User: What is the target, and where does the antibody Fv sit on it?

Target sequence: MIIINMPLKREYIRELLDQKTYEGIAYRFVKQESMKMYFEASEESERAASVAKAVIKKSELGPALFFMVEYVR

Starting Fv: VH: QVQLVQSGAEVKKPGASVKVSCKASGYTSTDYVIHWVRQAPGQGLEWMGYISFEYGKTNYHQNFKDRVTMTRDTSISTAYMELSRLRSDDTAVYYCARNEQNDYPNGESSPWGQGTTVTVSS VL: DIVMSQSPSSLSASVGDRVTITCKSSQSLYFEDADKSVLAWYQQKPGKSPKLLIYWGSTRASGVPDRFSGSGSGTDFTLTISSLQPEDFATYYCQQLLLGMTFGQGTKLEIK

The two are predicted to dock like this:
Amino acid sequence: MIIINMPLKREYIRELLDQKTYEGIAYRFVKQESMKMYFEASEESERAASVAKAVIKKSELGPALFFMVEYVR
Amino acid sequence: QVQLVQSGAEVKKPGASVKVSCKASGYTSTDYVIHWVRQAPGQGLEWMGYISFEYGKTNYHQNFKDRVTMTRDTSISTAYMELSRLRSDDTAVYYCARNEQNDYPNGESSPWGQGTTVTVSS
Amino acid sequence: DIVMSQSPSSLSASVGDRVTITCKSSQSLYFEDADKSVLAWYQQKPGKSPKLLIYWGSTRASGVPDRFSGSGSGTDFTLTISSLQPEDFATYYCQQLLLGMTFGQGTKLEIK
Repeated sequence: MIIINMPLKREYIRELLDQKTYEGIAYRFVKQESMKMYFEASEESERAASVAKAVIKKSELGPALFFMVEYVR
Repeated sequence: QVQLVQSGAEVKKPGASVKVSCKASGYTSTDYVIHWVRQAPGQGLEWMGYISFEYGKTNYHQNFKDRVTMTRDTSISTAYMELSRLRSDDTAVYYCARNEQNDYPNGESSPWGQGTTVTVSS
Repeated sequence: DIVMSQSPSSLSASVGDRVTITCKSSQSLYFEDADKSVLAWYQQKPGKSPKLLIYWGSTRASGVPDRFSGSGSGTDFTLTISSLQPEDFATYYCQQLLLGMTFGQGTKLEIK
């Protein structure tokens, strides 16, 4: 499970990642609890978290956003 | 120790451009954002925009979007802010300030450059 | 999009006084993983760049005297100087970094 703690602009992040493939990893939005967004990844690993973080940081708004990404078994 | 050192003071005429540099030293990571902030005499701090140093992504405040360009040269650890079509009310001290993405603020240092005075006069 | 509002705009006080400066944000600055708000306080003296005093709403930066304290959460924040010293004459800014970087308009603290 990939968890993204995103205080603001969660719809932007959902559109960026949901049903998208980056570096061979497909992401699917599962749920949101408060400011935490839960995604499944086709590869459940620390690499999947790192790829998602990089995708956000390369995006238009991502460099301005304060957020965290983690992988949880 | 992390430091930001800016280029020297500039005197410009209305209609000209100015390019301010901000050299970073002492960093162990390249995953940071350089913000540009200015302060007119007797006024508060005005955010102009940022550049993501590693990725080169920029975001400009609406008030500057059509006159500002922010760039960086990763080989010399230097960020640049260029403001064109200068007006007398662009007279200010221009600062660069570093922030690591997702490392707000880490508490050790959130360094600011020493400031660059830009004077725009006819 | 996040507007920061400071109060007061200026303040006169004597050495030894307790002073408070307030800051309000147009949106919550809370970050759940840290259980803290993404808010900083800066001190700026004439002719100098801003100096970080407080980050995460209440954590003092390295080398900052313990007479400086930050409090509050979400949208309402306070900087307190418990016993004002002559070197505390400066302008104080709150700042958010949750989305971009925006500052309050500043509070000029003058010594009587």

Reply: The target is an N-acetyltransferase from Bacillota, or possibly one domain of it. The site centres on its largely hydrophobic stretch from P63 to M68, flanked by K57 and K58 in a helix, N5 in a strand, and P7, L8 and M35 in loops. Numbering is sequential along each chain, not by an antibody scheme. All complexes here are modelled, and the binding outcomes are predictions, not measurements.

User: Is heavy-chain Q101R predicted to sacrifice binding strength?

Reply: No, predicted strength is about preserved. In CDR-H3, glutamine rests against target P63, whereas arginine finds no lasting partner, so that contact seems dispensable here. The starting design remains the parent, which changes only when a variant improves on it.

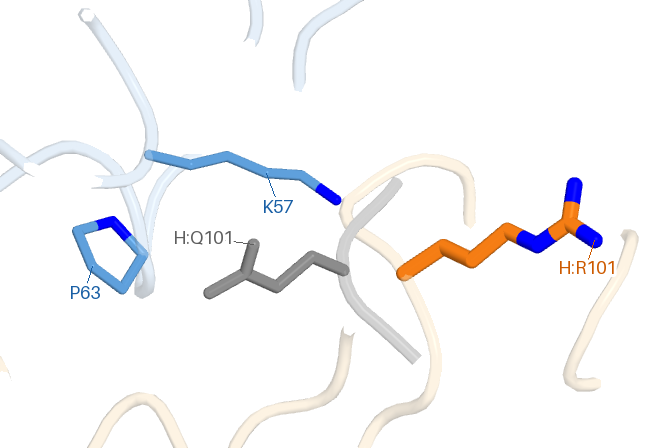
Heavy-chain Q101R, with the old side chain gray, the new one orange, and target K57 and P63 blue. The close-ups each come from a single predicted structure, whose polar contacts are dashed; the description keeps to bonds found in a majority of the models.

User: Is the light-chain E32R variant expected to bind less or more avidly than the parent?

Reply: Less avidly, by prediction. The CDR-L1 glutamate lies against target M35, while arginine cannot be placed reliably. The charge reversal may be unwelcome near target K36, but the contacts cannot establish that.

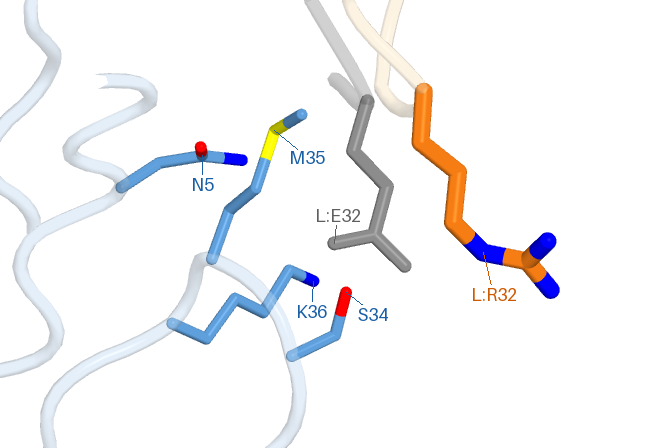
Light-chain E32R with target N5, S34, M35 and K36.

User: Would heavy-chain N102S strengthen the modelled grip?

Reply: No, predicted binding stays roughly where it was. Serine keeps this CDR-H3 asparagine's contact with target F67 and adds a hydrogen bond to target K53, while light-chain D33 loses touch with target N5. Either small polar side chain appears to suit.

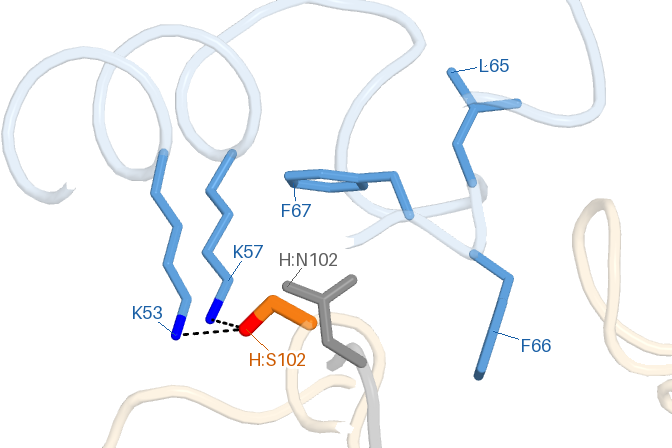
Heavy-chain N102S with target K53, K57 and F67.

User: Summarise the predicted binding consequence of light-chain F31Y.

Reply: Essentially unaltered binding is predicted. This CDR-L1 phenylalanine nestles among target N5, P7, F66, F67 and M68. Tyrosine retains N5, P7 and F66, while heavy-chain Q101 picks up F67 and light-chain E32 hydrogen-bonds to target S34. Keeping an aromatic ring probably preserves the main packing.

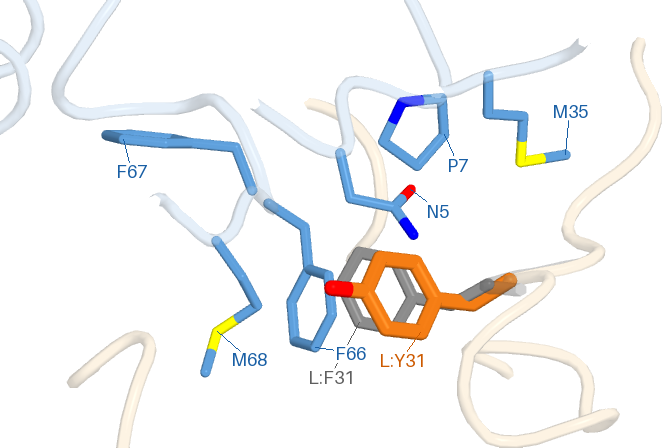
Light-chain F31Y with target N5, P7, F66, F67 and M68.

User: Comment on whether light-chain Q27M favours or disfavours computed binding.

Reply: It does neither in the predictions. The CDR-L1 glutamine only grazes target L8. Methionine settles against it, a natural hydrophobic pairing, but light-chain E32 loses contact with target M35, possibly offsetting the gain.

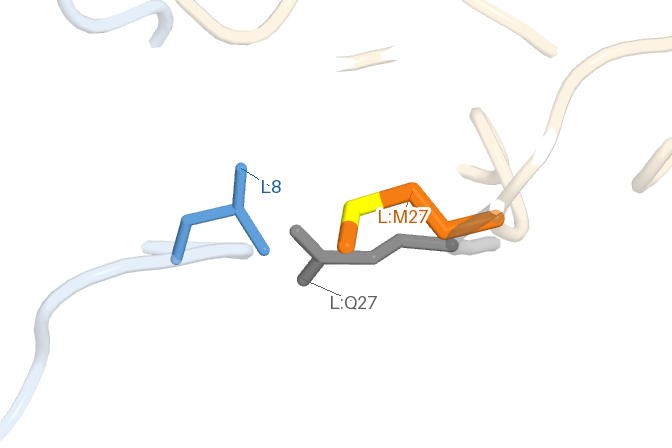
Light-chain Q27M with target L8.

User: Does light-chain W56Y sacrifice predicted strength?

Reply: No, computed strength is roughly preserved. Tryptophan in CDR-L2 leans on target F66, which the smaller tyrosine scarcely reaches. Close packing from this position therefore seems optional.

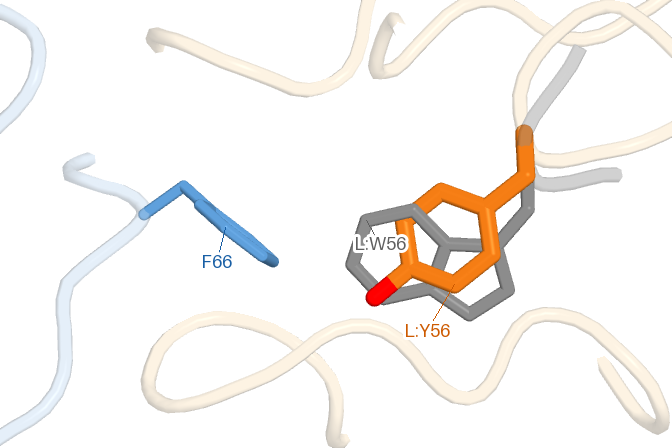
Light-chain W56Y with target F66.

User: Does the heavy-chain Y50N variant bind less or more avidly in the model?

Reply: Far more avidly, by prediction, and it becomes the parent. The CDR-H2 tyrosine covers target P63 and A64, hydrogen-bonding to the A64 backbone. Asparagine still touches P63 and bonds to that residue's backbone instead.

The surroundings shift too. Heavy-chain N59 meets target A64, and heavy-chain N102 bonds to the target G62 backbone. Packing is lost between heavy-chain D31 and target K57, heavy-chain S52 and target P63, and light-chain L99 and target L65. Removing the bulky ring plausibly lets the loops settle against the target's backbone.

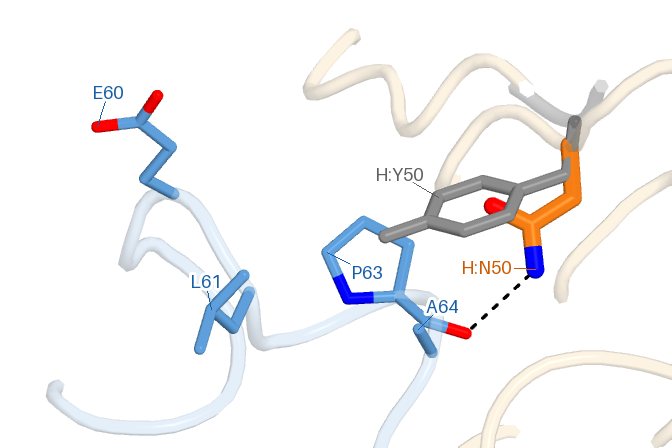
Heavy-chain Y50N with target E60, L61, P63 and A64.

User: Would light-chain F31N strengthen the predicted grip?

Reply: No, it greatly weakens the modelled grip. In this parent, phenylalanine contacts target N5, P7, F66 and M68. Asparagine offers only a hydrogen bond to N5. Although light-chain E32 gains a bond to target S34, polar contacts apparently cannot replace the ring on this mostly hydrophobic patch.

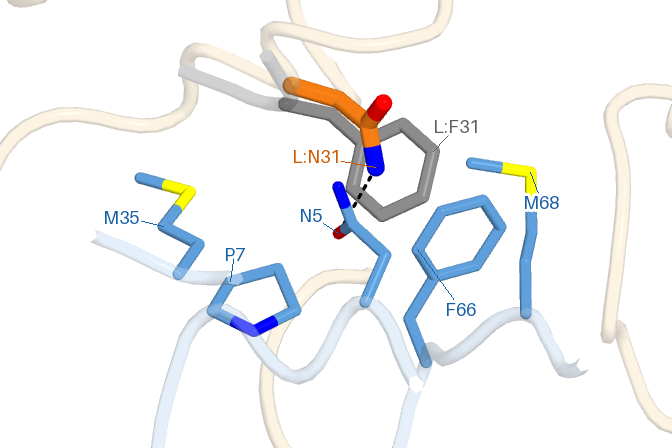
Light-chain F31N with target N5, P7, F66 and M68.

User: Summarise the expected binding consequence of heavy-chain N102R.

Reply: Reduced binding is expected. Asparagine now lies against target K57 and F67 and hydrogen-bonds to the backbone at G62 and L65. Arginine merely brushes target F66 and F67. Given the earlier tolerance of serine, this spot probably needs a compact polar group.

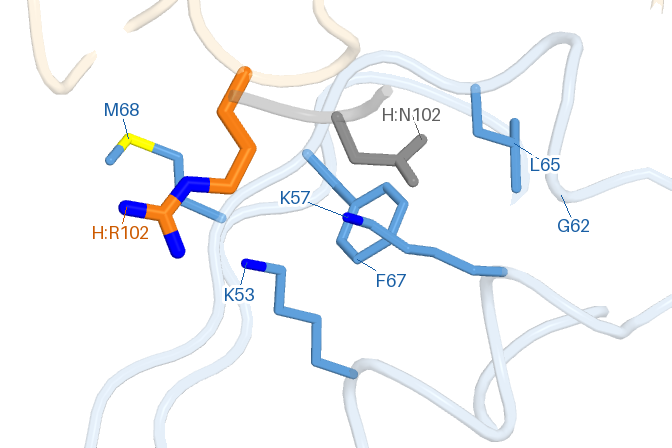
Heavy-chain N102R with target K57, G62, L65 and F67.

User: Does light-chain L99V favour or disfavour modelled binding?

Reply: It disfavours predicted binding. The CDR-L3 leucine touches target L8, K9 and A64; valine keeps L8 but trades the others for L65. Heavy-chain S52 regains target P63 and heavy-chain N59 bonds to the target E60 backbone, apparently without making up for the smaller side chain.

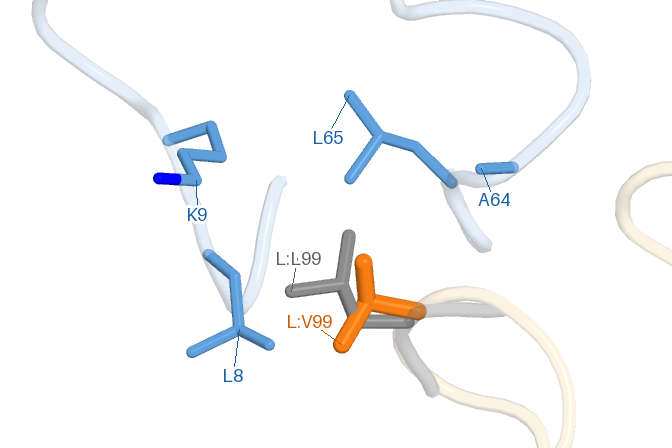
Light-chain L99V with target L8, K9, A64 and L65.

User: Does light-chain F31R sacrifice computed binding strength?

Reply: Yes, predicted strength falls. Arginine holds target P7 and F66 but gives up phenylalanine's contacts with N5 and M68, and the backbone hydrogen bond between light-chain L98 and target F66 disappears. Light-chain E32 gains bonds to target S34 and M35, and light-chain D33 no longer sits near target E70. Arginine's long stem may imitate the ring's packing, but only partly.

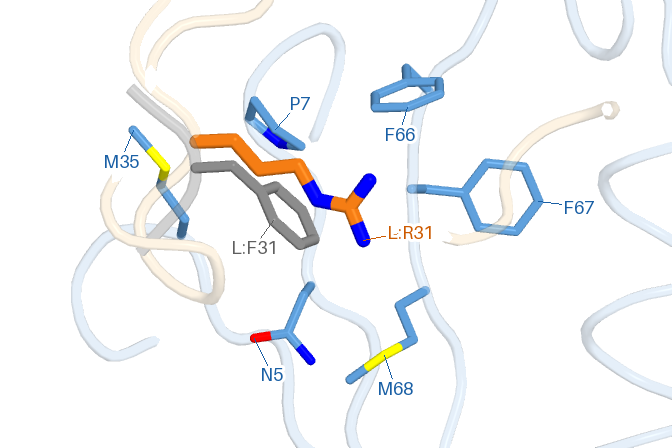
Light-chain F31R with target N5, P7, F66 and M68.

User: Is the light-chain L99I variant predicted to bind less or more avidly?

Reply: About equally avidly in the model, so leucine stays. Like valine, isoleucine keeps target L8 and exchanges K9 and A64 for L65. Those contacts do not explain why valine fares worse; retaining leucine's hydrophobic bulk may be what matters.

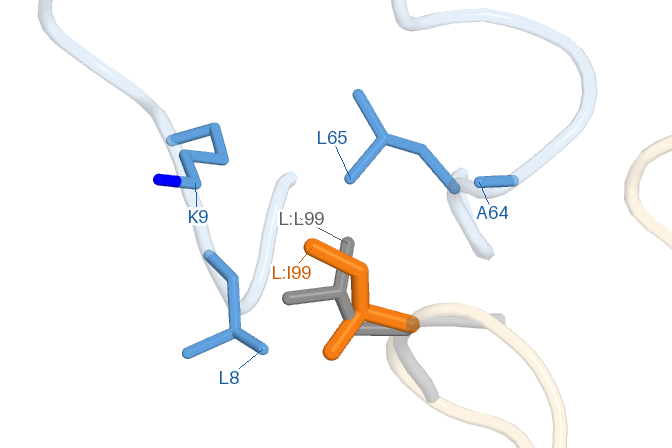
Light-chain L99I with target L8, K9, A64 and L65.

User: Would heavy-chain Q101L strengthen the computed grip?

Reply: No, the predicted grip weakens. Glutamine now touches target K57 and hydrogen-bonds to its backbone. Leucine's side chain cannot make that bond and lies against target P63, while heavy-chain N102 loses its bonds to target G62 and L65. The starting design lacks this network, which may explain why arginine is tolerated at heavy-chain 101 there.

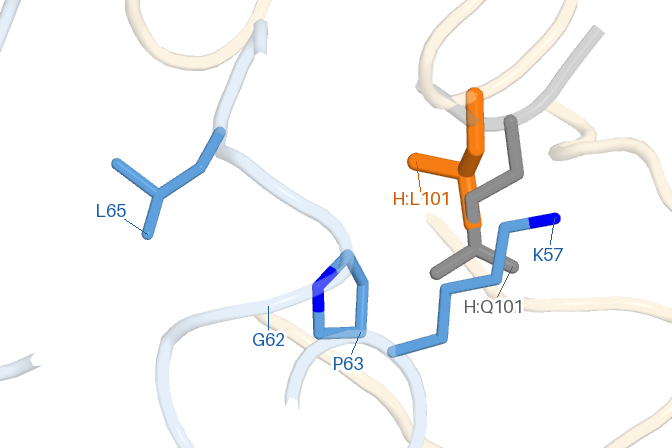
Heavy-chain Q101L with target K57, G62, P63 and L65.

User: Summarise the modelled binding consequence of heavy-chain K57E.

Reply: Reduced binding is predicted. This CDR-H2 lysine runs along target K58, S59, E60 and P63. Glutamate keeps all but E60, which suggests repulsion between the acidic side chains.

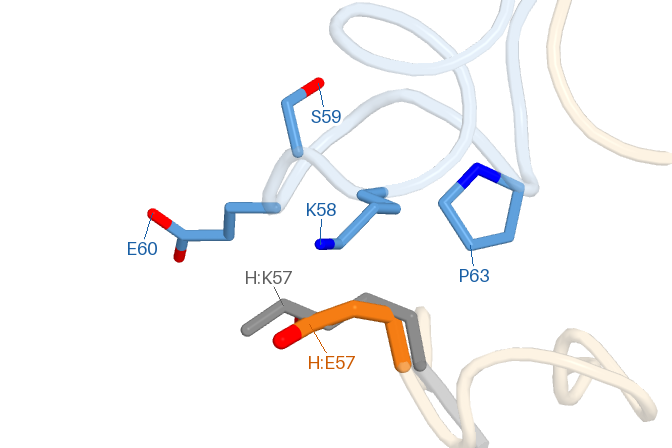
Heavy-chain K57E with target K58, S59, E60 and P63.

User: Comment on whether light-chain D33A favours or disfavours predicted binding.

Reply: It favours predicted binding and joins heavy-chain Y50N in the parent. The CDR-L1 aspartate, salt-bridged to target K36 in the starting design, by now sits close to the like-charged target E70 while touching N5 and M68. Alanine keeps only N5, so relief from repulsion probably outweighs the lost packing.

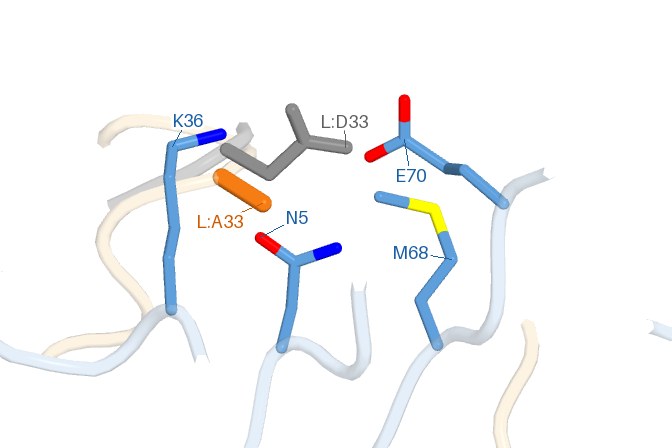
Light-chain D33A with target N5, K36, M68 and E70.

User: Does light-chain A33W sacrifice modelled strength?

Reply: No, predicted strength improves, and tryptophan is carried forward. It keeps alanine's contact with target N5, reaches M68 and hydrogen-bonds to E70. The indole seems to suit this mixed surface, offering a broad face for packing and an NH for the carboxylate.

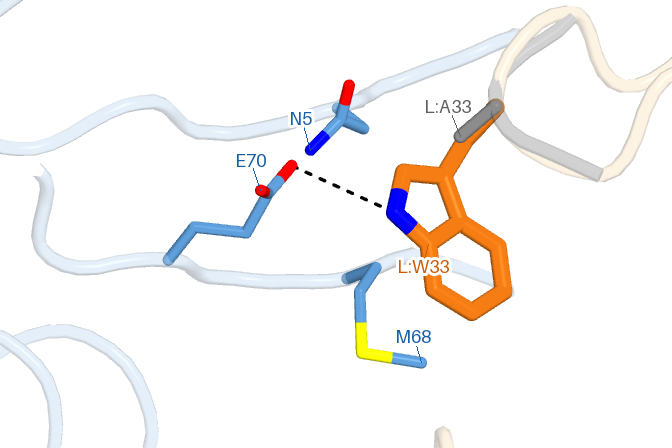
Light-chain A33W with target N5, M68 and E70.

User: Which variant ranks best overall?

Reply: The one with the substitutions heavy-chain Y50N + light-chain D33W. It is predicted to bind far better than the starting design, and its interface is modelled with confidence.

Its sequence: VH: QVQLVQSGAEVKKPGASVKVSCKASGYTSTDYVIHWVRQAPGQGLEWMGNISFEYGKTNYHQNFKDRVTMTRDTSISTAYMELSRLRSDDTAVYYCARNEQNDYPNGESSPWGQGTTVTVSS VL: DIVMSQSPSSLSASVGDRVTITCKSSQSLYFEWADKSVLAWYQQKPGKSPKLLIYWGSTRASGVPDRFSGSGSGTDFTLTISSLQPEDFATYYCQQLLLGMTFGQGTKLEIK

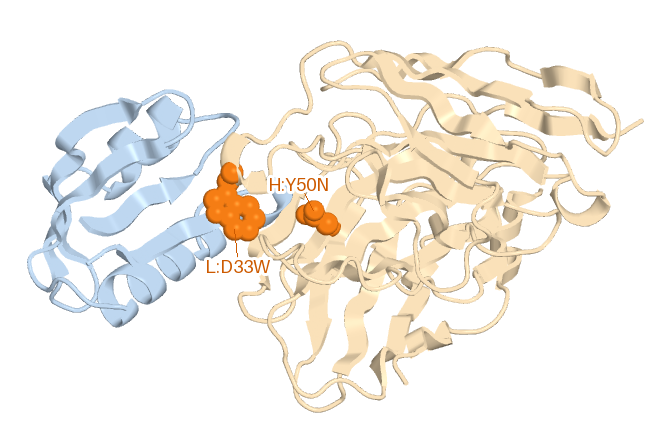
The whole final complex, with the target pale blue, the binder pale orange, and side chains that differ from the start as orange spheres.

User: What does this target want from a binder?

Reply: From the light chain, the predictions favour mostly hydrophobic packing: an aromatic ring at light-chain 31 against target P7 and F66, leucine or isoleucine at light-chain 99 beside target L8, and tryptophan at light-chain 33 spanning target N5, M68 and E70.

From the heavy chain, they favour polar side chains that can reach the target's backbone between K57 and L65: asparagine at heavy-chain 50, glutamine at heavy-chain 101 and a small polar residue at heavy-chain 102. Lysine suits heavy-chain 57.

They disfavour acids facing target E60 or E70, a bulky tyrosine at heavy-chain 50, leucine at heavy-chain 101, arginine at heavy-chain 102 or light-chain 32, shrinking light-chain 99 to valine, and removing the ring at light-chain 31.